Binder mutations at a strand and helix surface of a bacterial UPF0102 protein

A tyrosine on a strand, lying between a hydrophobic patch and acidic loops, marks the binding site on the target, the bacterial UPF0102 protein SAMN02745152_00636.

Target sequence: MTRLSDSILSEQPSKRSVGNDGENRAALFLESRGYTIIARNWRTRFGEIDIIAQKSDLLVFAEVKTLPSGGLETLAHELNLRKQKRIIETSKFFLAKHRQYNNSKIRFDVLAIDVPELEPVYHIEDAFSELV

Starting 92-residue minibinder: GETPEERRRRKRRELAELRREEAEARRKLRLFRALYEKHRRRKAAVEAAGGEGAEAELARLDAILEGAEMLRAITLRLIGKIRAEIRRIRAE

Co-folded model of the target and the binder:
């Protein structure tokens, strides 16, 4: 049984689930677009991935950014390349532990939540790429 | 294995999905172009008016313009990848 299963079965919102409202909205958005949620808040000692989702042969590692007062200028800062490196490295640990995804295509996405000039859940596909 | 008929049906489904994805990405591209133009015009107005606070507002607007350009570039890269995949599938 996963920790996600425990949070889904809660009959009342926990204080943690109130703090995760943006992530919940992002997960529901992805499901509405045909993705299956594989994991949320997947952690190693080196980093965390907010949502891992799959659609057909595509595996997506997604970050959720809730920016109600920040606008596009804050979103630009949040797309910082240094943060991309940590997410990319953490994804490699996930793939090493879950070899069923060896042949999957990989994409790194951002879901921007409540950015004033964008849709309430704004999906930025392929927001990061590994620079080699 | 996959029969020739099953392969043709799979290709049709995959191409339809990719074309829908391309259409969505191009809609996002139009959004970022519109956001860029909106804030470019605001920047020009602030430059012309000047006054107290203009420097701070111009810096904010420059950050917004940079963000719109970054999102446009990401979207263009995605469109390129989608079109390459369409070509690959059609050549199968």
């Amino acid at each position: 049984m996963t920790r996600l299963s425990d949070s889904i079965l809660s009959e009342q919102p926990s204080k943690r689930s109130v703090g995760n409202d943006g992530e919940n909205r992002a997960a529901l958005f992805l499901e509405s677009r045909g993705y299956t949620i594989i994991a949320r808040n997947w952690r190693t000692r080196f980093g965390e991935i907010d949502i891992i989702a799959q659609k057909s042969d595509l595996l997506v590692f997604a970050e959720v950014k809730t920016l109600p007062s920040g606008g596009l200028e804050t979103l630009a800062h949040e797309l910082n390349l240094r943060k991309q490196k940590r997410i990319i490295e953490t994804s490699k640990f996930f793939l090493a532990k879950h070899r069923q995804y060896n042949n999957s295509k990989i994409r790194f996405d951002v879901l921007a939540i409540d950015v004033p000039e964008l849709e309430p859940v704004y999906h930025i596909e392929d927001a990061f790429s590994e620079l080699v | 294995g996959e029969t020739p008929e099953e392969r043709r049906r799979r290709k049709r489904r995959e191409l339809a999905e990719l074309r829908r994805e391309e259409a969505e990405a191009r809609r996002k591209l139009r959004l970022f172009r519109a956001l860029y133009e909106k804030h470019r015009r605001r920047k020009a107005a602030v430059e012309a008016a000047g006054g107290e606070g203009a420097e701070a507002e111009l810096a904010r607007l420059d950050a917004i313009l940079e963000g719109a350009e970054m999102l446009r570039a990401i979207t263009l890269r995605l469109i390129g990848k989608i079109r390459a995949e369409i070509r690959r599938i059609r050549a199968e």

All structures and binding outcomes here are predicted, and none is measured. Binder helix 1 covers that tyrosine, target Tyr122, and pairs with the loop residues Glu117 and Glu119. Binder helix 2 runs from target Glu73 across Leu72, Leu75, Leu79 and Ile124 to Glu125 and Asp126. Each candidate is made from the running best, initially the starting design, and its mutations are carried forward only where stated.

Candidate 1. Leu31 to Lys, in binder helix 1, is predicted to be neutral. The leucine rests against target Tyr122, whereas the lysine hydrogen-bonds to the Glu117 backbone and forms a salt bridge with Glu119. The polar contacts may simply offset the lost packing.

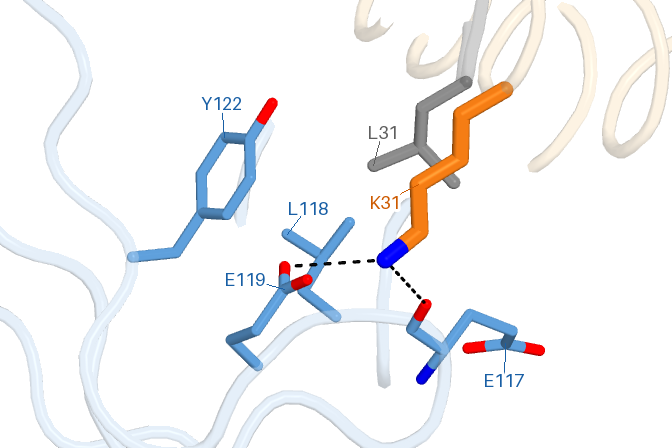
Leu31 to Lys near target Glu117, Leu118, Glu119 and Tyr122, with the old side chain gray, the new one orange and target residues blue. Only one of the repeated predictions is pictured each time, with dashes for its possible hydrogen bonds; the discussion ignores those that don't recur across predictions.

Candidate 2. Arg27 to Glu and Leu31 to Glu, both in helix 1, leave computed binding about level. Position 27 loses its salt bridge to target Glu119, and position 31 now only grazes Tyr122. Neither original contact appears essential.

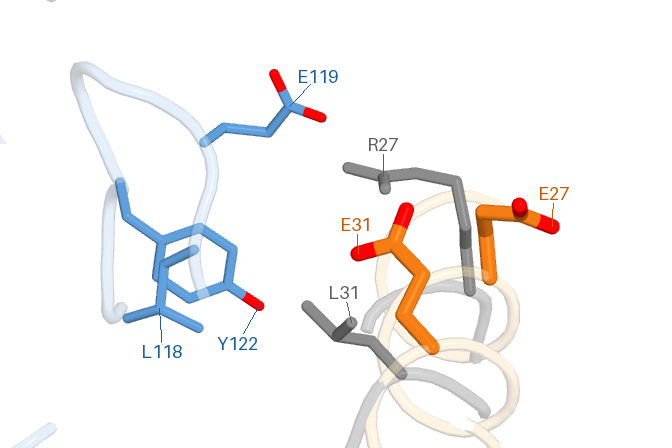
Arg27 to Glu and Leu31 to Glu, with target Leu118, Glu119 and Tyr122.

Candidate 3. With Leu35 to Gly in helix 1 and Ile64 to Asn in helix 2, predicted affinity falls sharply. In the running best, Leu35 lies against target Glu117, and Ile64 against Leu72 and Glu73; the variant cannot be placed reliably. Both mutations remove hydrophobic surface, and glycine can destabilize a helix, so either could be responsible.

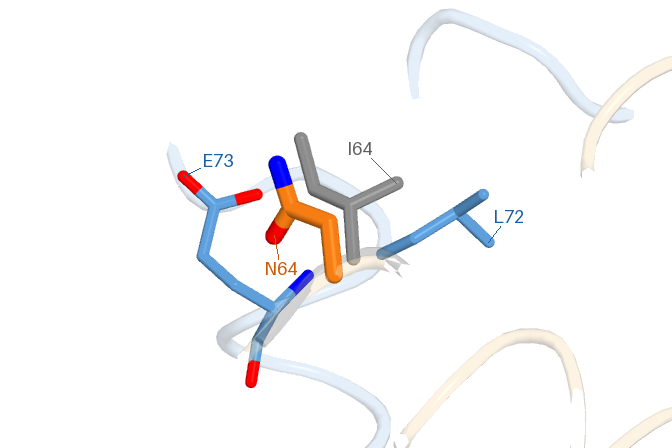
Ile64 to Asn, overlaid on the earlier pose, with target Leu72 and Glu73.

Candidate 4. Leu71 to Asp, in helix 2, is predicted to be strongly deleterious. The leucine sits against target Leu75 and Ile124, and no dependable complex emerges with aspartate. A short, charged side chain probably fills this hydrophobic patch poorly and is costly to strip of water.

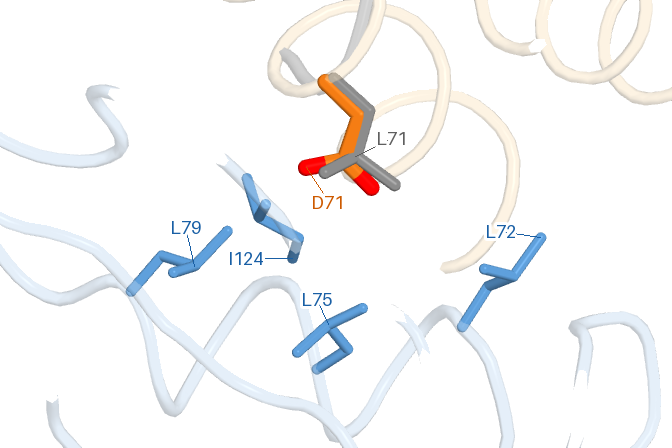
Leu71 to Asp, overlaid on the earlier pose, with target Leu72, Leu75, Leu79 and Ile124.

Candidate 5. His39 to Tyr in helix 1 and Arg60 to Val in helix 2 make little difference to predicted affinity. The tyrosine packs against and hydrogen-bonds to target Glu117, which the histidine only brushes, while position 60 stays in marginal contact with Glu73. Binder Lys81 also gains packing against target Asp126, but the added contacts bring no evident net benefit.

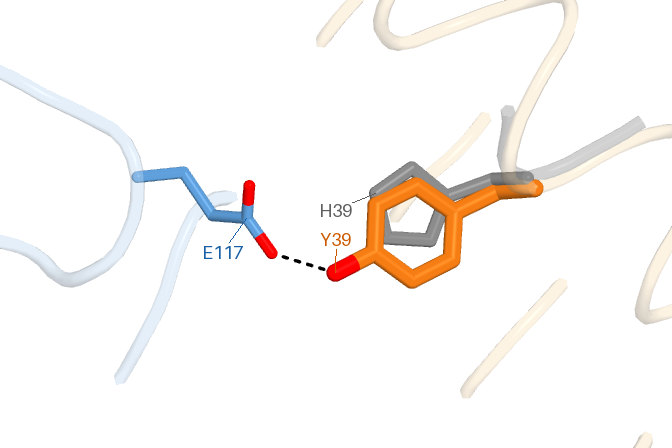
His39 to Tyr beside target Glu117.

Candidate 6. Leu31 to Met in helix 1 and Ala63 to Lys in helix 2 are together predicted to be neutral. Methionine keeps the packing against target Tyr122 and lysine keeps that against Glu73, which may explain the tolerance. Elsewhere, binder Met70 gains contact with target Ala76, while binder Ile74 leaves Ala127 and binder Arg77 loses its salt bridge to Asp126.

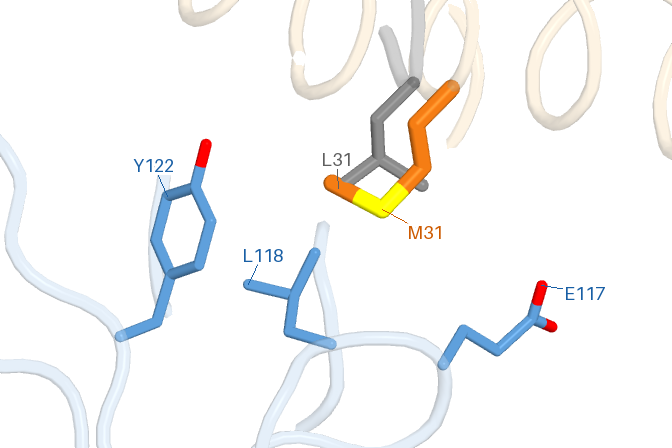
Leu31 to Met, with target Glu117, Leu118 and Tyr122.

Candidate 7. Lys28 to Trp in helix 1 and Arg77 to Tyr in helix 2 make the design far less likely to bind, by the model. Lys28 lies along target Tyr122 and hydrogen-bonds to the His123 backbone; Arg77 holds target Asp126 through a salt bridge and a backbone hydrogen bond. The variant's placement is uncertain. Bulky aromatics probably cannot reproduce these polar contacts, though the two effects are not separated.

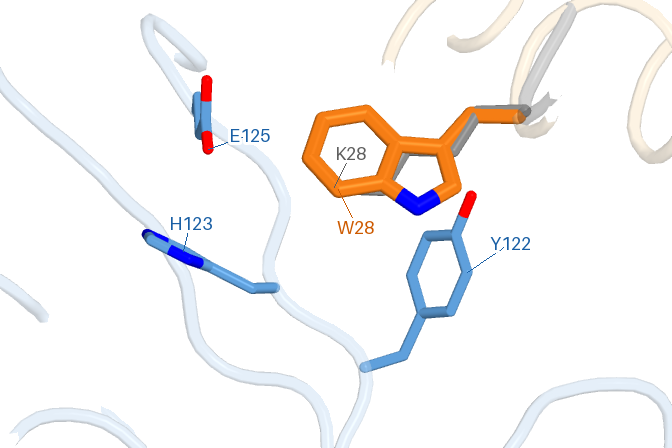
Lys28 to Trp, overlaid on the earlier pose, with target Tyr122, His123 and Glu125.

Candidate 8. Arg20 to Asn, in helix 1, leaves predicted affinity essentially unchanged. Neither side chain engages the target consistently. Binder Ile74 loses its packing against target Ala127, apparently at little cost.

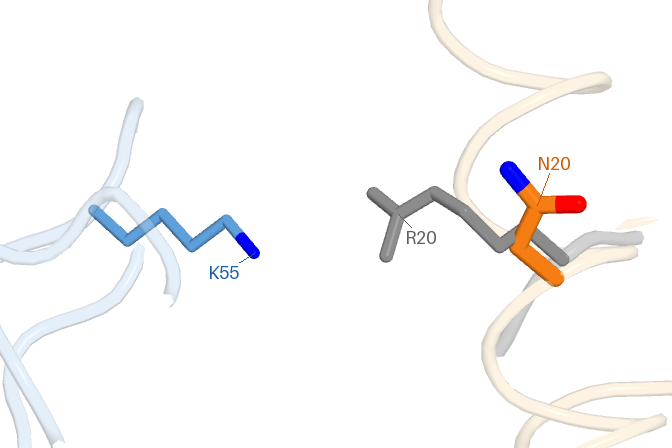
Arg20 to Asn, with target Lys55.

Candidate 9. After Gly67 to Phe and Glu85 to Asp, both in helix 2, computed binding holds steady. Where glycine scarcely reaches target Ala76, the ring packs against Leu72, Leu75, Ala76 and Leu79. However, the shorter Asp85 loses the salt bridge to target Lys105, and binder Ala63 loses its packing against Glu73. Gains and losses may cancel, or each may matter little.

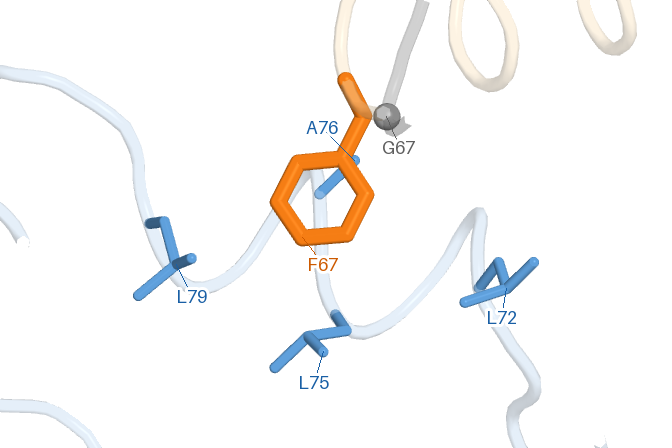
Gly67 to Phe, with target Leu72, Leu75, Ala76 and Leu79.

Candidate 10. Ala68 to Leu, in helix 2, is predicted to be beneficial, and this candidate becomes the running best. Alanine has no stable target contact, leucine only skims target Leu72, and binder Glu85 loses its salt bridge to Lys105. These contacts do not explain the gain; better packing within the binder is one possibility.

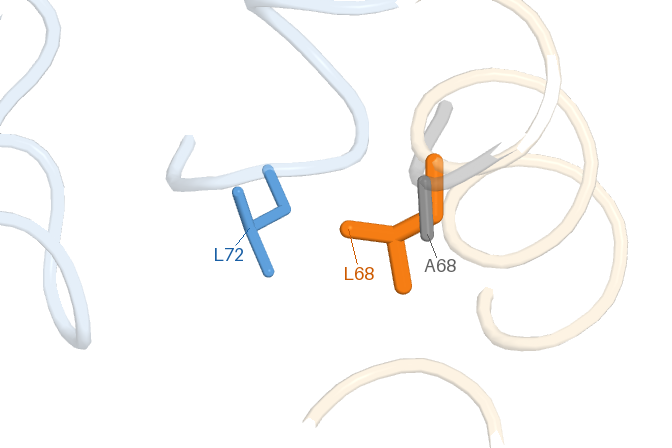
Ala68 to Leu beside target Leu72.

Candidate 11. Leu71 to Glu, in helix 2, sends computed binding steeply down. In the running best the leucine nestles against target Leu79 and Ile124, and the variant has no reliable docked position. Glutamate is longer than aspartate yet fares similarly, suggesting that the difficulty is charge in a hydrophobic patch more than reach.

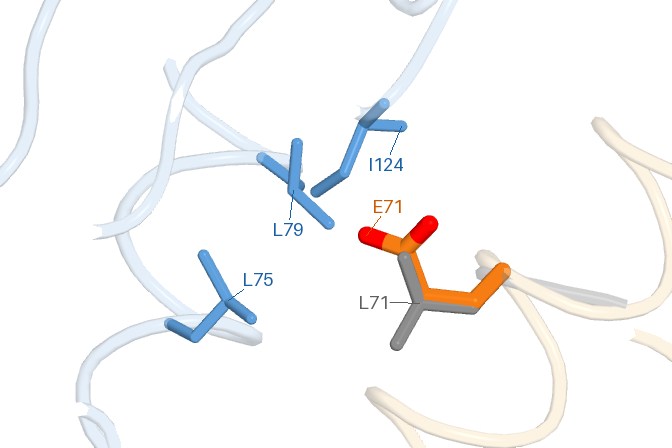
Leu71 to Glu, overlaid on the earlier pose, with target Leu75, Leu79 and Ile124.

Candidate 12. With Lys28 to Thr and His39 to Asn, both in helix 1, the design is predicted to bind worse. Threonine hardly reaches target Tyr122 and lacks the bond to the His123 backbone, while position 39 switches its hydrogen bond from Glu117 to Glu73. The binder shifts: its Leu31 and Phe32 meet target Leu72, its Phe32 leaves Tyr122, its Leu35 and Lys38 release Glu117, and its Glu24 nears the like-charged Glu119. Loss of a Lys28 anchor would fit candidate 7 too, but neither candidate isolates it.

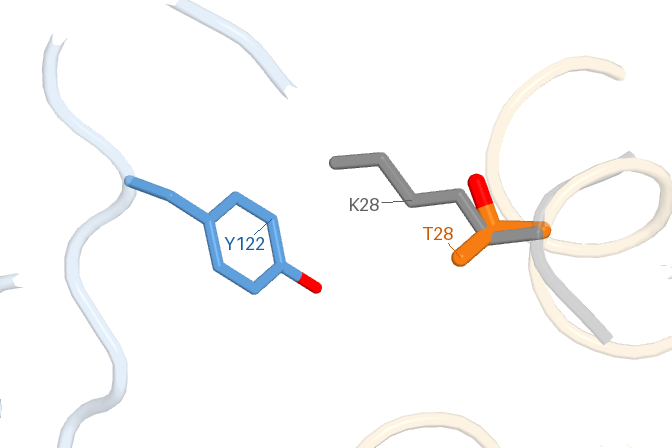
Lys28 to Thr beside target Tyr122, with the old binder overlaid on the new pose.

Candidate 13. Leu31 to Glu, in helix 1, raises predicted affinity and joins Leu68 in the running best. Packing against target Tyr122 gives way to glancing contact with Glu117, Leu118 and Tyr122, which does not account for the improvement. Candidate 2 includes the same mutation without a gain, but it also carries Glu27 and lacks Leu68, so context may matter.

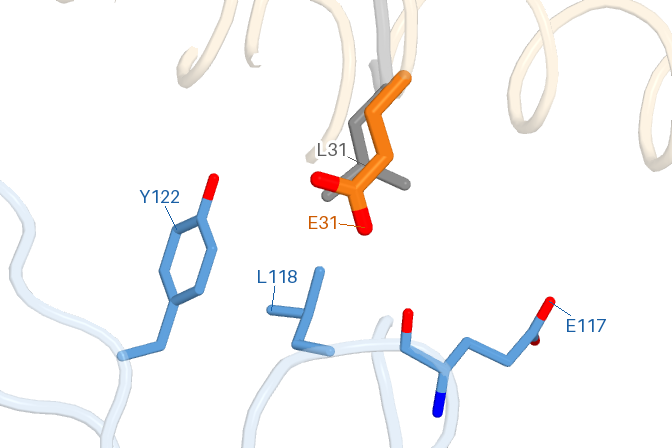
Leu31 to Glu, with target Glu117, Leu118 and Tyr122.

Candidate 14. Ile86 to Met, in helix 2, is predicted to be neutral. Neither residue makes lasting contact with the target, and new packing of binder Lys81 against target Asp126 has no apparent effect.

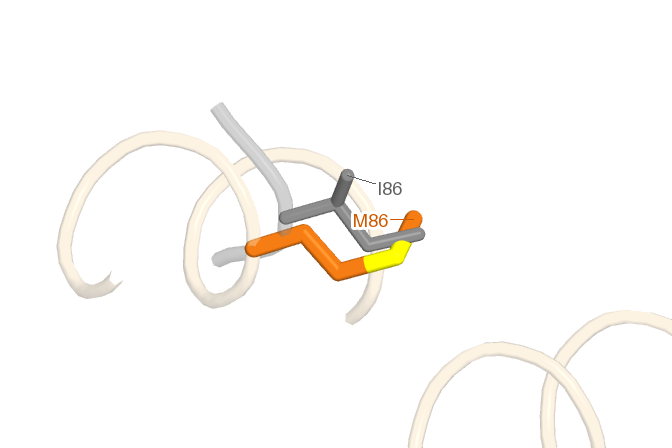
Ile86 to Met, with no target residue close enough to be drawn.

Candidate 15. Gly67 to Val, in helix 2, leaves the design about as likely to bind, by the model. Valine replaces a faint contact with target Ala76 by packing against Glu73, Leu75 and Ala76, and binder Glu21 gains a salt bridge to target Lys55. Together with candidate 9, this suggests that the space accepts a hydrophobic side chain without needing one.

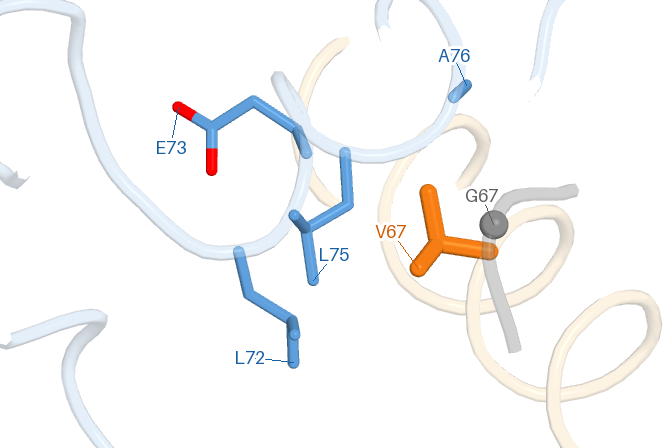
Gly67 to Val, with target Leu72, Glu73, Leu75 and Ala76.

Candidate 16. Arg60 to Asn and Arg77 to Met, both in helix 2, lower computed binding. Position 60 gives up its packing and salt bridge with target Glu73, and position 77 its salt bridge and backbone hydrogen bond with Asp126. New packing by binder Leu68, Leu71 and Lys81 does not compensate. Removing positive charges that face target acids is a plausible cause, although each arginine's share is unknown.

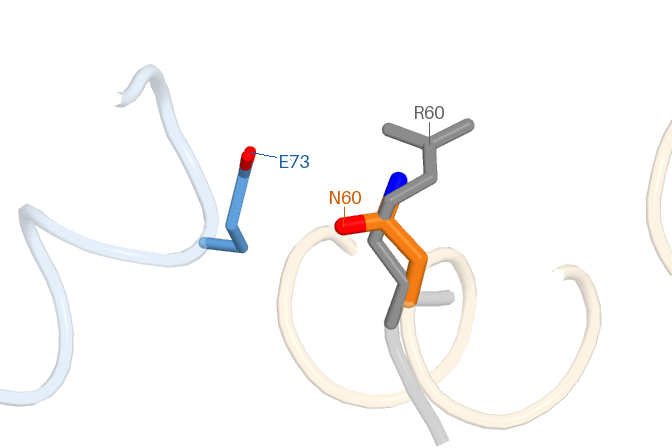
Arg60 to Asn beside target Glu73.

Candidate 17. For Leu78 to Arg, in helix 2, predicted affinity stays about the same. Arginine retains the packing against target Glu125 and adds a salt bridge to it, but also approaches target Arg107. Repulsion there may offset the attraction.

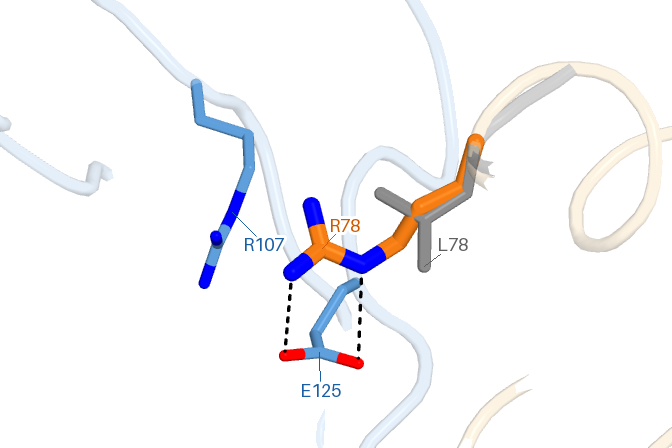
Leu78 to Arg, with target Arg107 and Glu125.

Candidate 18. Thr3 to Ser, in the binder's N-terminal loop, is predicted to be neutral. This fits a conservative change at a position with no persistent target contact before or after.

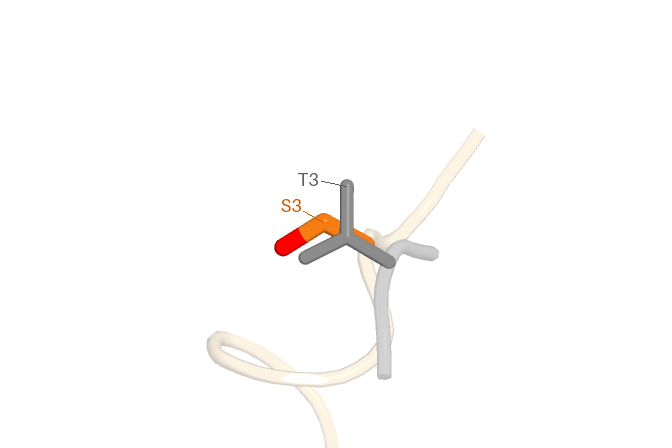
Thr3 to Ser, with no target residue near enough to be shown.

Candidate 19. With Phe32 to Leu in helix 1 and Leu78 to His in helix 2, predicted affinity rises greatly, and both mutations are kept. The smaller Leu32 retains only a light touch on target Tyr122, while His78 packs against Glu125 as the leucine does. Salt bridges appear elsewhere, from binder Glu21, Glu24 and Lys28 to target Lys55, Arg33 and Glu125, respectively. The pair may let helix 1 settle more favorably, but neither mutation can be credited alone.

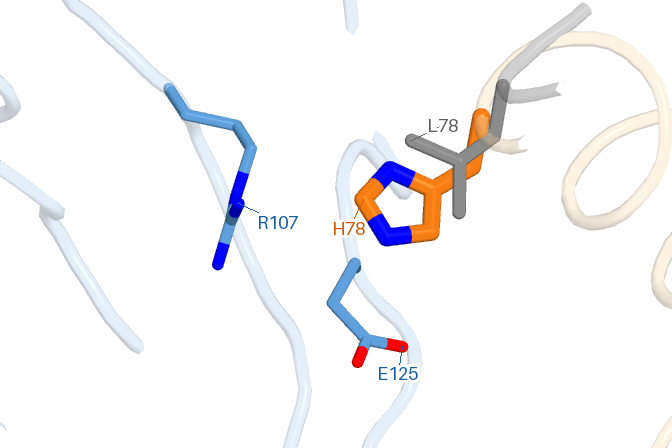
Leu78 to His, with target Arg107 and Glu125.

Candidate 19 is the best design overall. It carries Leu31 to Glu, Phe32 to Leu, Ala68 to Leu and Leu78 to His, has a confidently modelled interface, and is predicted to bind far better than the start.

Final sequence: GETPEERRRRKRRELAELRREEAEARRKLRELRALYEKHRRRKAAVEAAGGEGAEAELARLDAILEGLEMLRAITLRHIGKIRAEIRRIRAE

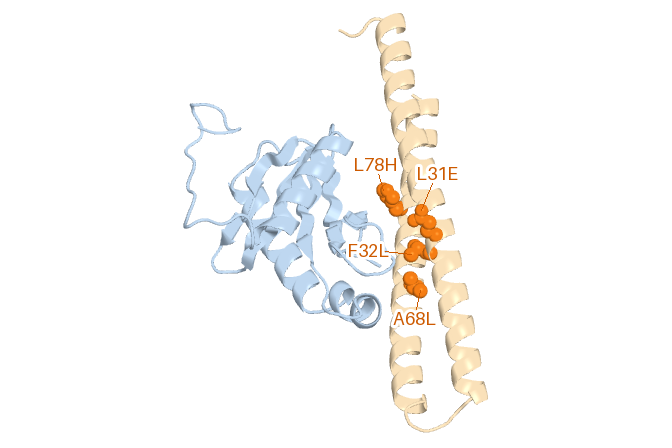
The whole final complex, with the target pale blue, the binder pale orange and side chains that differ from the start as orange spheres.

The predictions favor a hydrophobic center flanked by long, charged side chains. The clearest requirement is at binder position 71, where leucine meets target Leu75, Leu79, Tyr122 and Ile124; binder Ile64, Met70 and Ile74 extend this nonpolar face. Around it, the model favors Lys28 reaching target Tyr122, His123 and Glu125, Leu35 against target Glu117, and arginines at 60 and 77 facing target Glu73 and Asp126. The evidence for these flanking residues and for Ile64 comes from paired mutations, and that for Met70 and Ile74 from contacts alone.

Leu68, Glu31 in its presence, and Leu32 combined with His78 are also favored, although none adds close packing of its own. In the final model, acidic residues at binder positions 17, 21 and 24 extend the interface to target Lys55 and Arg33. The changes to avoid, by these predictions, are an acid at 71, the joint loss of hydrophobic side chains at 35 and 64, and combinations that remove the basic residues at 28 or 77. Extra contacts at 39 or 67 bring no predicted gain in the variants tried.